# Refining a minibinder against a DUF1795 protein

The binder covered a stretch of β-sheet, a neighbouring helix and several loops on a DUF1795 domain-containing protein from Methanobrevibacter. This surface mixed hydrophobic side chains with many acidic ones.

Target sequence: MSNLNTCSNEKLSFKYSDEWELEEVPLENNPDCIATLSYEDGSLLNVIAFQSEMPSLDDFKEIIEESLLNDNAEIVSSEIANVGKRQTIQIHSKISIPEIDFEMFSVVFLEEGFVYIFELRTVSDIVSKFMEIVRTIEILE

Starting binder, a 76-residue helical minibinder: MSEEERKKIKERLKKAGYFALYFYAKIVKNLGNKEKAEALKKIVLAAREKAKEDDPEAEEALEEAVRLLDELLSSN

Backbone model:
């Protein structure tokens, strides 16, 4: 048995197991990042939210893909798929920083004038653990 | 979507790119891999120099990234 921890603020809530640790978000000059969680192996999950016009998911997906390509990332897969009832952009990419390969998994969705991005950066195969958190997301009014 | 809004989103994503190096530094430190830390440090230092011109706020995050990597590199 594990008790799930809850992270919430005015915009959203989600739950995470004790395998994750909620880290202090130190960057006051990056207000879009509202939470950072570390996994047991040191992988990091960033939770990002910012206000934006209600563009289509396809438009956001193109913009994200362009940004990844500009950063020399390899896009392994990029699709629109549901998490529960919510349509999301789901992207798996690899980012090569010389001598270091990172895997990145992103789940992106739009809700009531906000863009929400959950980004996992990892060197491990923990996407299932990441999705456990993603499935618990609730958007607060 | 307007071209103006598209540019704003691209700028937000680009700004996040500088901060991503800080997050990669945290991961490398957590892995404890000194060889990767030395390689990443070179990239972080170059990015810090560019951030002085582009985004002074990101420069602070990159300074913290350097401190994290140096802490690992100096450990036994």
């Amino acid at each position: 048995m594990s008790n799930l921890n809850t992270c919430s603020n005015e915009k959203l809530s989600f739950k995470y197991s004790d395998e994750w640790e909620l880290e202090e978000v130190p960057l006051e000059n990056n207000p879009d990042c509202i939470a950072t969680l570390s996994y047991e192996d040191g992988s990091l999950l960033n939770v990002i939210a910012f206000q934006s016009e209600m563009p289509s998911l396809d438009d956001f997906k193109e913009i994200i893909e362009e940004s990844l390509l500009n950063d020399n990332a390899e896009i392994v897969s990029s699709e629109i798929a549901n998490v529960g009832k919510r349509q999301t952009i789901q992207i798996h990419s690899k980012i090569s920083i010389p001598e270091i390969d990172f895997e990145m998994f992103s789940v992106v969705f739009l809700e009531e004038g906000f863009v929400y991005i959950f980004e996992l950066r990892t060197v491990s195969d923990i996407v299932s653990k990441f999705m456990e958190i993603v499935r618990t997301i609730e958007i607060l009014e | 979507m307007s071209e103006e809004e598209r540019k704003k989103i691209k700028e937000r994503l680009k700004k996040a790119g500088y901060f991503a190096l800080y997050f990669y530094a945290k991961i490398v430190k957590n892995l404890g891999n000194k060889e990767k830390a030395e390689a990443l440090k070179k990239i972080v230092l170059a990015a810090r120099e560019k951030a002085k011109e582009d985004d002074p706020e990101a420069e602070e995050a990159l300074e913290e990234a350097v401190r994290l990597l140096d802490e690992l590199l100096s450990s036994n």

All structures and outcomes here were predicted by a model, and none was measured. Each candidate made replacements in the template, the best binder up to that point, and was compared with it.

## 1. Glu5Lys/Phe23Tyr/Lys26Asp/Ile43Leu

Binder Glu5 hydrogen-bonded to target Ser52, and Phe23 lay against target Leu44 and Asn46. Lys26 paired with target Glu23, while Ile43 touched target Ile97 and Pro98. Predicted affinity fell, and the template stayed. Lys5 gained a salt bridge to target Glu53, and Tyr23 and Leu43 shifted partners, but Asp26 held nothing steadily. Putting an acid where a base had met glutamate was one plausible cost.

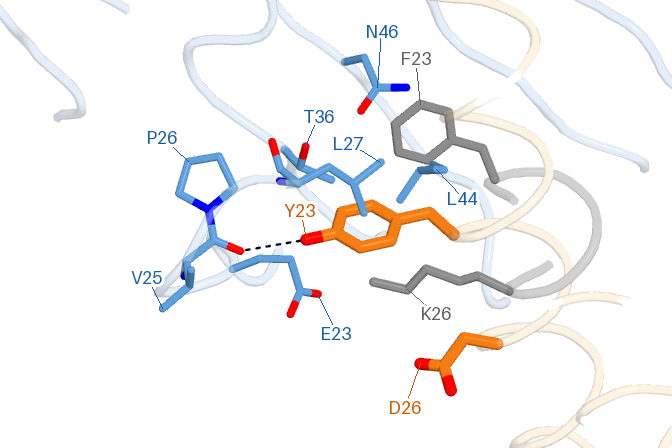
Phe23Tyr/Lys26Asp near target Glu23, Leu44 and Asn46, with old side chains gray, new ones orange and target residues blue. Here and below, any dashes link polar atoms that lie close in one sampled model; the text goes by what most predictions agree on, which may be fewer bonds.

## 2. Leu31Gln/Ala61Ile

Binder Leu31 rested on target Val123, whereas Ala61, in helix 3, had no lasting partner. Predicted affinity was essentially unchanged, so neither replacement was kept. The binder shifted, leaving Gln31 grazing target Glu21 and Glu23 and Ile61 still unengaged. Contacts gained elsewhere may have offset those lost.

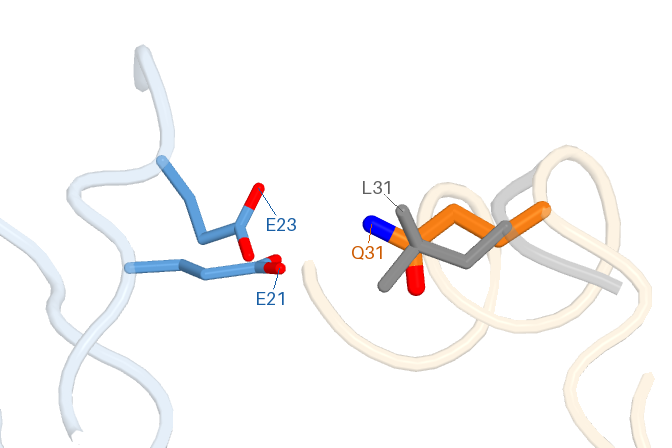
Leu31Gln near target Glu21 and Glu23, with the old binder overlaid on the new pose.

## 3. Leu13Ala/Lys26Gly

Binder Leu13 nestled against Ile63, Ile64 and Ser67 of the target helix, and Lys26 met target Glu23 and Leu44. The candidate was far inferior by the score and was discarded. The model could not place it reliably. Both replacements stripped away contacting side chains, and glycine may also have destabilized helix 1.

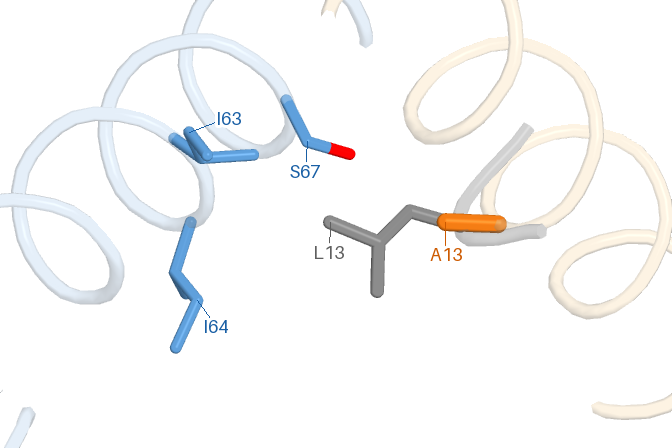
Leu13Ala overlaid on the template's pose, beside target Ile63, Ile64 and Ser67.

## 4. Ala16Arg/Tyr24Leu

Binder Ala16 made no steady contact, while Tyr24 sat among target Ile95, Ile97, Phe102 and Arg121. The pair was predicted to strengthen binding, and this candidate became the template. Arg16 reached target Ile48 and formed a salt bridge with Glu119, despite the like charge of nearby Arg121. Leu24 kept the tyrosine's partners except Ile97. The longer reach at position 16 probably helped, though it was not tested alone.

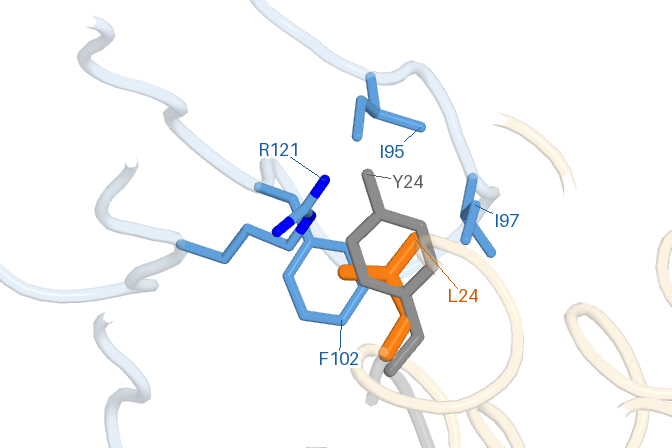
Tyr24Leu among target Ile95, Ile97, Phe102 and Arg121.

## 5. Arg16Met/Leu24Tyr/Lys26Arg/Glu57Tyr

Binder Arg16 and Leu24 held the contacts just described. Lys26 now touched only target Leu44, and Glu57 skimmed target Glu28 and Asn29. Predicted affinity rose again, and all four replacements were carried forward. Met16 lay on target Ile48 and Ile117, Tyr24 recovered Ile97, and Arg26 restored the salt bridge to target Glu23. Tyr57 stayed marginal. Fuller packing and the renewed charge pair could both have contributed.

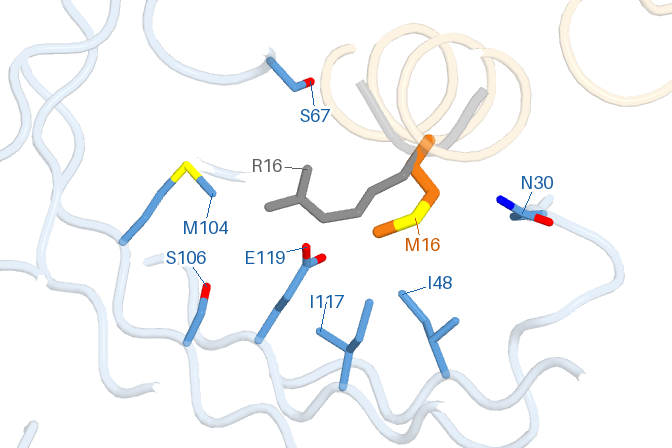
Arg16Met near target Ile48, Ile117 and Glu119.

## 6. Phe19Trp/Tyr22Asp

Binder Phe19 lay along the target loop at Asn29, Asn30 and Pro31, and Tyr22 had no stable partner. Predicted affinity dropped sharply, leaving the template in place. Trp19 retained only target Asn29, and Asp22 contacted nothing. The larger ring may have fitted poorly, or the added acid may have been unwelcome near an acidic surface.

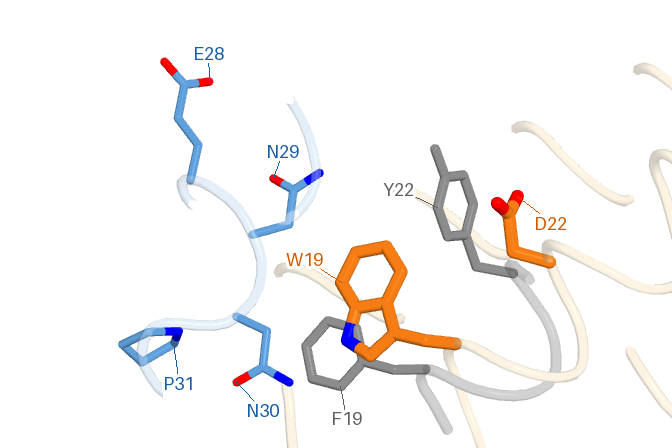
Phe19Trp/Tyr22Asp beside the target loop from Glu28 to Pro31.

## 7. Phe19Arg/Arg26Ile

Binder Phe19 covered that same loop, while Arg26 engaged target Glu23 and Leu44. These replacements were predicted to weaken binding greatly and were dropped. Arg19 hydrogen-bonded to the backbone of target Glu28 and Asn29, and Ile26 kept Leu44 but could form no salt bridge. The new hydrogen bonds apparently did not repay the lost ring and charge pair.

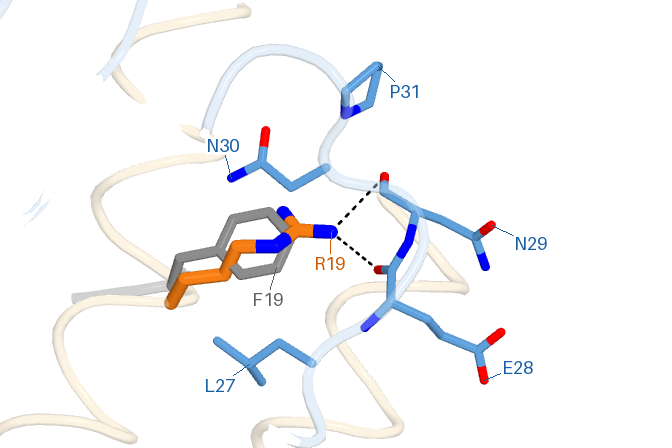
Phe19Arg beside target Glu28, Asn29 and Asn30.

## 8. Phe23Ala/Tyr24Leu

Binder Phe23 covered target Leu44 and Asn46, and Tyr24 occupied the patch around target Phe102. Predicted affinity was lower, so the template stood. Ala23 scarcely reached the sheet, and Leu24 touched only Phe102. Since Leu24 had appeared in a successful candidate, losing the Phe23 ring was the likelier cause, although leucine also packed less fully here.

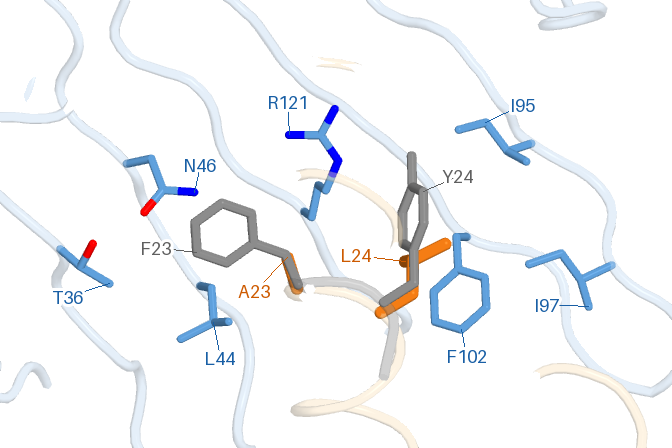
Phe23Ala/Tyr24Leu facing target Leu44, Asn46, Ile97 and Phe102.

## 9. Arg12Lys/Phe19Gln/Tyr22Asn/Leu40Glu

Binder Arg12 met target Asp32 and Phe50, Phe19 lined the loop, Tyr22 was free, and Leu40 touched target Ile97. A large decrease in predicted affinity ruled this candidate out. Lys12 preserved the arginine's contacts, but the binder moved, bringing Gln19 and, faintly, Asn22 to target Arg121. Glu40 sat against target Glu99, so repulsion probably compounded the loss of hydrophobic packing.

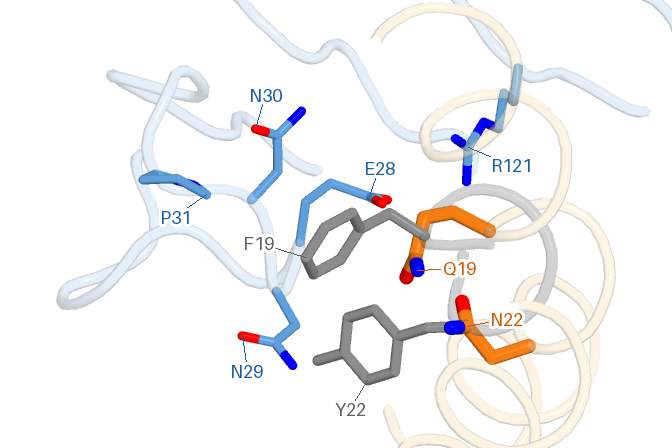
Phe19Gln/Tyr22Asn near target Glu28, Asn29 and Arg121.

## 10. Phe19Met/Tyr24Ile

Binder Phe19 spanned target Asn29 to Pro31, and Tyr24 stretched from target Ile95 to Arg121. The candidate was inferior by the score and was set aside. Met19 lost Pro31, while Ile24 retained only target Phe102. Both were hydrophobic, which suggested that shape and reach mattered too.

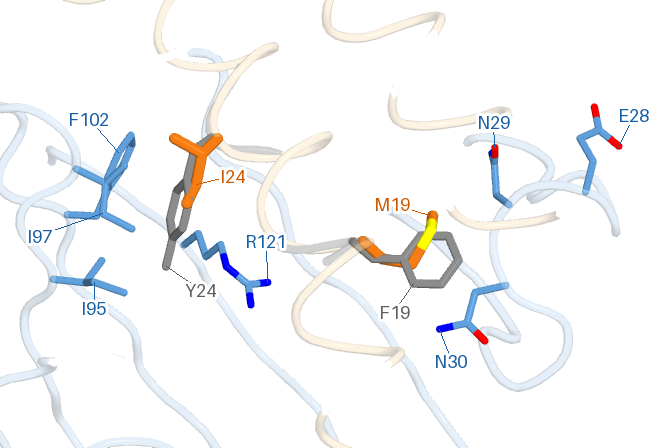
Phe19Met/Tyr24Ile near target Asn29, Asn30 and Phe102.

## 11. Lys36Leu/Glu60Asp

In helix 2, binder Lys36 hydrogen-bonded to the backbone of target Glu99 and touched Ile100. Glu60 only brushed target Glu28. Predicted affinity held about level, and the template was retained. Leu36 exchanged the hydrogen bond for packing on target Ile97 alongside Ile100, apparently an even trade. Asp60 remained peripheral.

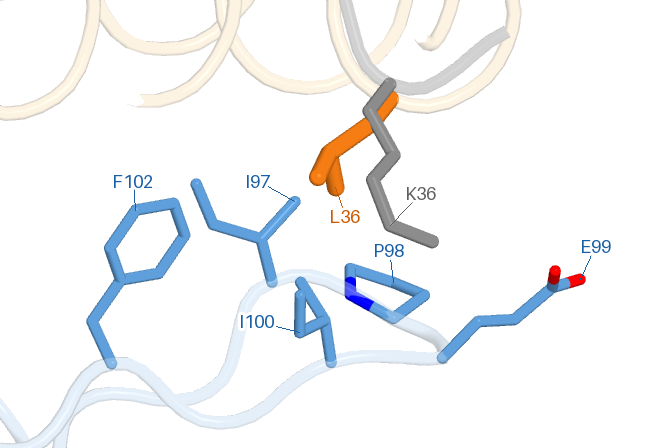
Lys36Leu beside target Ile97, Glu99 and Ile100.

## 12. Phe23Ser/Ile27Lys

Binder Phe23 and Ile27 both leaned on target Leu44, with Ile27 also reaching Phe102 and Arg121. Predicted affinity fell steeply, and neither replacement survived. In a shifted pose, Ser23 hardly met the sheet, while Lys27 bonded to target Glu23 and Ser38. These polar links seemed a poor substitute for hydrophobic cover.

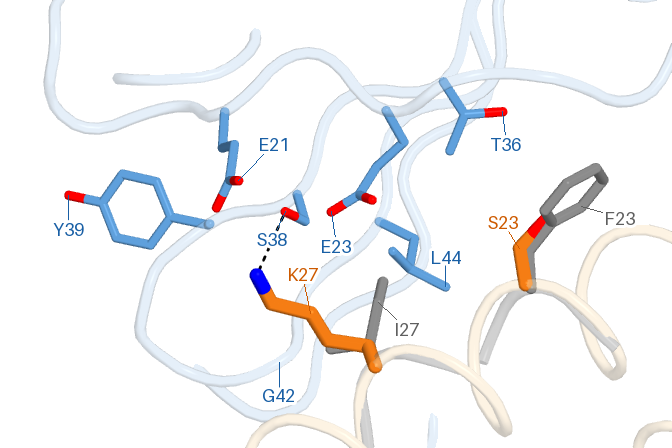
Phe23Ser/Ile27Lys near target Glu23, Ser38 and Leu44, with the old binder overlaid on the new pose.

## 13. Arg12Pro/Phe23Tyr/Leu40Glu/Ala61Leu

Binder Arg12 paired with target Asp32, Phe23 and Leu40 touched target Leu44 and Ile97 respectively, and Ala61 lacked a partner. The result was far inferior by the score and was rejected. No trustworthy pose emerged, so contacts could not explain it. Proline may have disrupted helix 1, and Glu40 again removed a hydrophobic side chain.

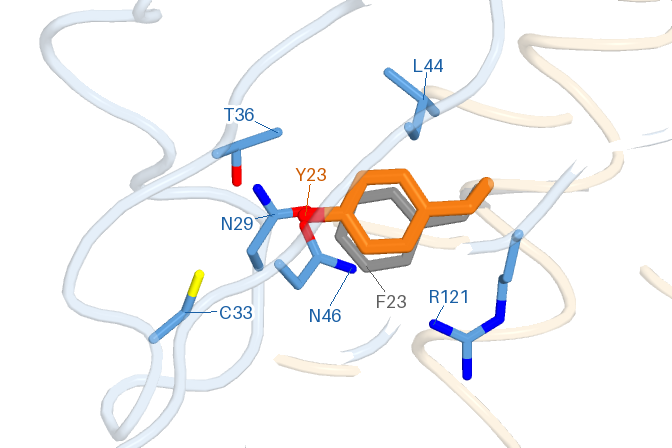
Phe23Tyr overlaid on the template's pose, near target Thr36, Leu44 and Asn46.

## 14. Lys15Arg/Met16Arg

Binder Lys15 had no persistent contact, and Met16 rested on target Ile48 and Ile117. Predicted affinity increased, making this the new template. Arg15 lay against target Pro31 and formed a salt bridge with Asp32. Arg16 paired with target Glu119 while packing on Ile48 and Ile64. Arginine's long stem and charged tip probably suited these mixed sites, though the credit could not be divided.

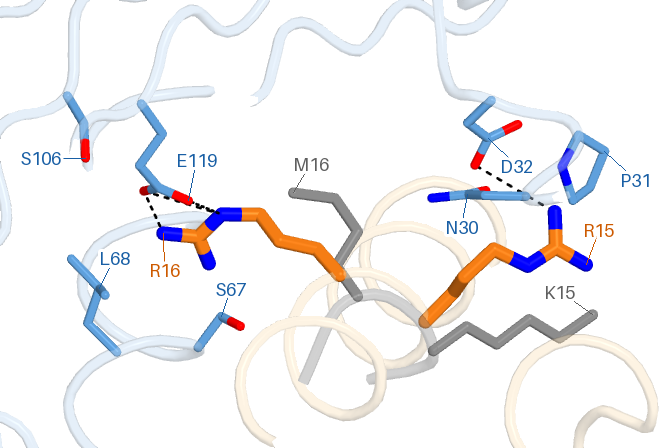
Lys15Arg/Met16Arg near target Pro31, Asp32 and Glu119.

## 15. Arg6Tyr/Tyr24Ala

Binder Arg6 touched target Ile63, and Tyr24 still filled the patch around target Phe102. The replacements were predicted to weaken binding, so the template remained. Tyr6 kept Ile63 and added a hydrogen bond to target Glu66, but Ala24 reached only Ile97. Uncovering that patch probably outweighed the new bond.

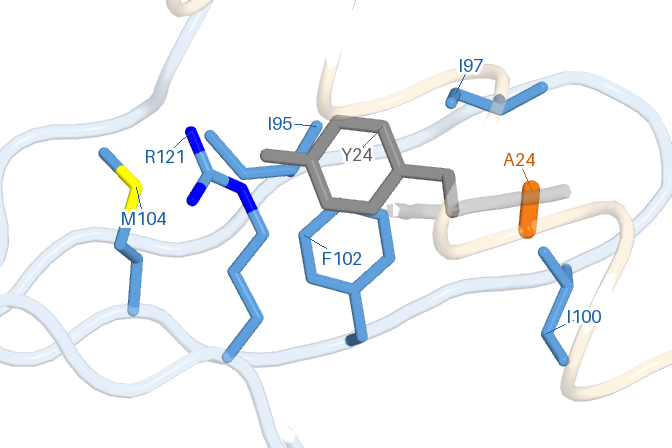
Tyr24Ala facing target Ile95, Ile97, Phe102 and Arg121.

## 16. Lys10Tyr/Tyr24Lys

Binder Lys10 formed a salt bridge with target Glu66, while Tyr24 contacted target Ile95, Ile97, Phe102 and Arg121. Predicted affinity was much lower, and the candidate was abandoned. Tyr10 turned to target Ser67 and Asn70, and Lys24 hydrogen-bonded to the backbone of target Ile100. Losing the salt bridge and placing a charge among hydrophobic residues were both plausible penalties.

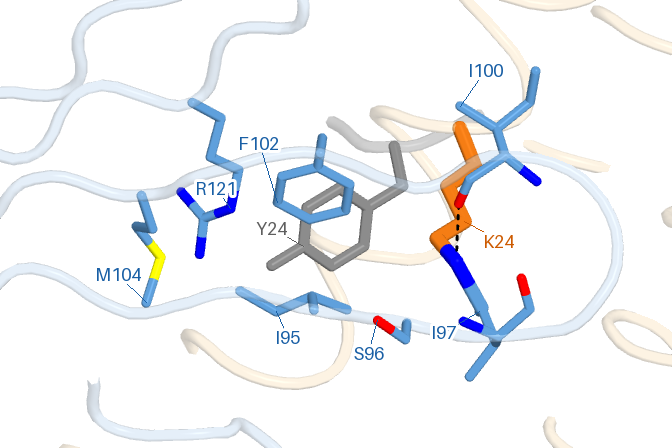
Tyr24Lys near target Ile97, Ile100 and Phe102.

## 17. Ala20Glu/Lys36Tyr

Binder Ala20 just grazed target Arg121, and Lys36 bonded to the backbone of target Glu99. Predicted affinity decreased markedly, and the template was kept. Glu20 formed a salt bridge with Arg121 but also approached target Asp71, while Tyr36 packed without the hydrogen bond. Because Leu36 had lost that bond harmlessly, suspicion fell on Glu20, though tyrosine's bulk could not be excluded.

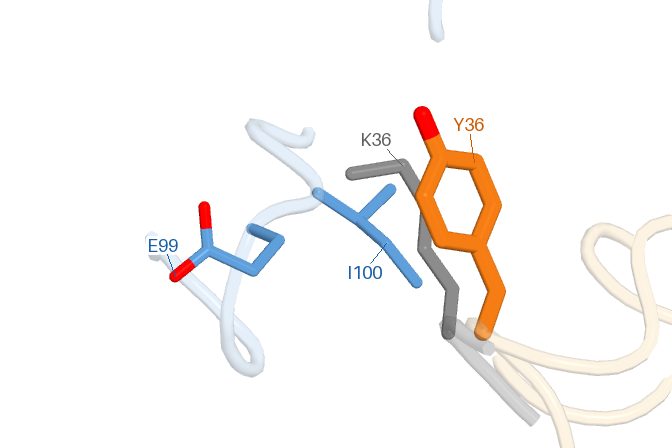
Lys36Tyr beside target Glu99 and Ile100.

## 18. Phe19Tyr/Lys36Met

Binder Phe19 now touched only target Asn30, and Lys36 met target Glu99 and Ile100. This candidate was inferior by the score and went no further. Tyr19 kept Asn30 and Met36 kept Ile100, but the backbone hydrogen bond vanished and binder Arg15 left target Pro31. These modest changes did not clearly explain the outcome.

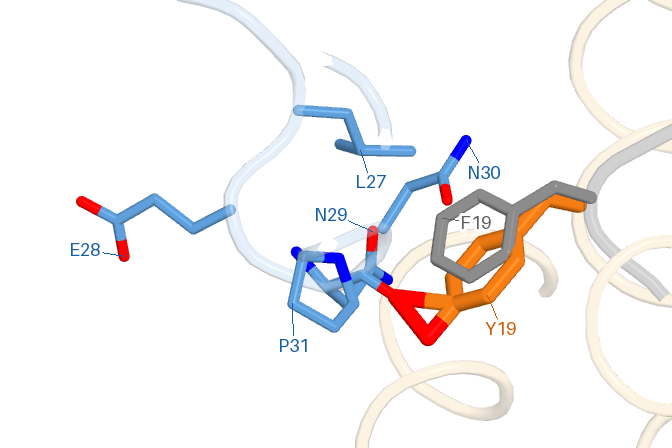
Phe19Tyr beside target Asn29, Asn30 and Pro31.

## 19. Arg12Phe/Tyr24Val

Binder Arg12 engaged target Asp32 and Phe50, and Tyr24 covered its usual patch. Predicted affinity fell, and the template was unchanged. Phe12 added packing on target Ile48 and Ile117 but gave up the salt bridge, while Val24 touched only target Phe102. Binder Met1 also left the target helix. The extra packing apparently could not offset these losses.

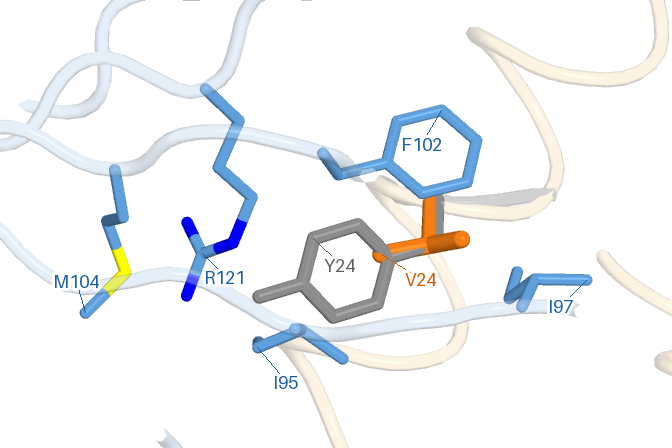
Tyr24Val facing target Ile95, Ile97, Phe102 and Arg121.

## The final design and what the target wants

Candidate 14 was the best overall, far superior to the start by the score and with a confidently modelled interface. Its net replacements were Lys15Arg/Ala16Arg/Lys26Arg/Glu57Tyr.

Final binder: MSEEERKKIKERLKRRGYFALYFYARIVKNLGNKEKAEALKKIVLAAREKAKEDDPYAEEALEEAVRLLDELLSSN

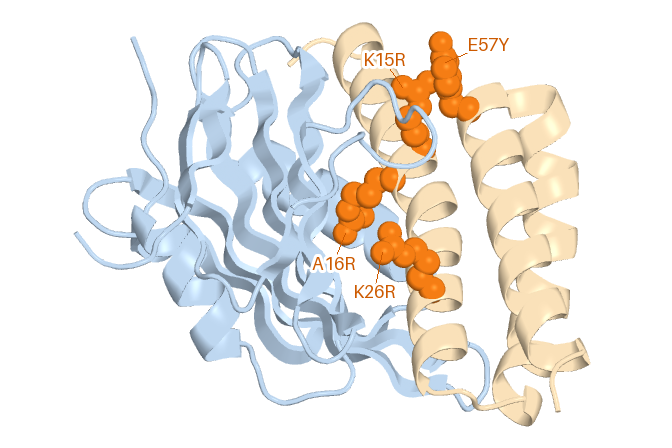
The final complex, with the target pale blue, the binder pale orange and side chains differing from the start as orange spheres.

The predictions favored an interface carried mainly by helix 1, although every candidate combined replacements, so single positions were judged by inference. Hydrophobic binder residues formed its centre: Ile9 and Leu13 against the target helix, Phe19 on the loop, Phe23 over target Leu44, and Tyr24 and Ile27 by target Phe102. Leu40 in helix 2 added cover on target Ile97. Position 24 tolerated leucine in one setting, but tyrosine packed most fully.

Around this centre, the predictions favored long basic side chains facing target acids: Lys10 at Glu66, Arg12 and Arg15 at Asp32, Arg16 at Glu119, and Arg26 at Glu23. Methionine also served at position 16, and positions 31 and 36 allowed some variation.

They disfavored shrinking or charging the hydrophobic anchors, replacing Phe19 even with another aromatic, adding acids at binder positions 20, 22, 26 or 40, and putting proline or glycine into helix 1. New polar contacts did not rescue candidates that gave up central packing.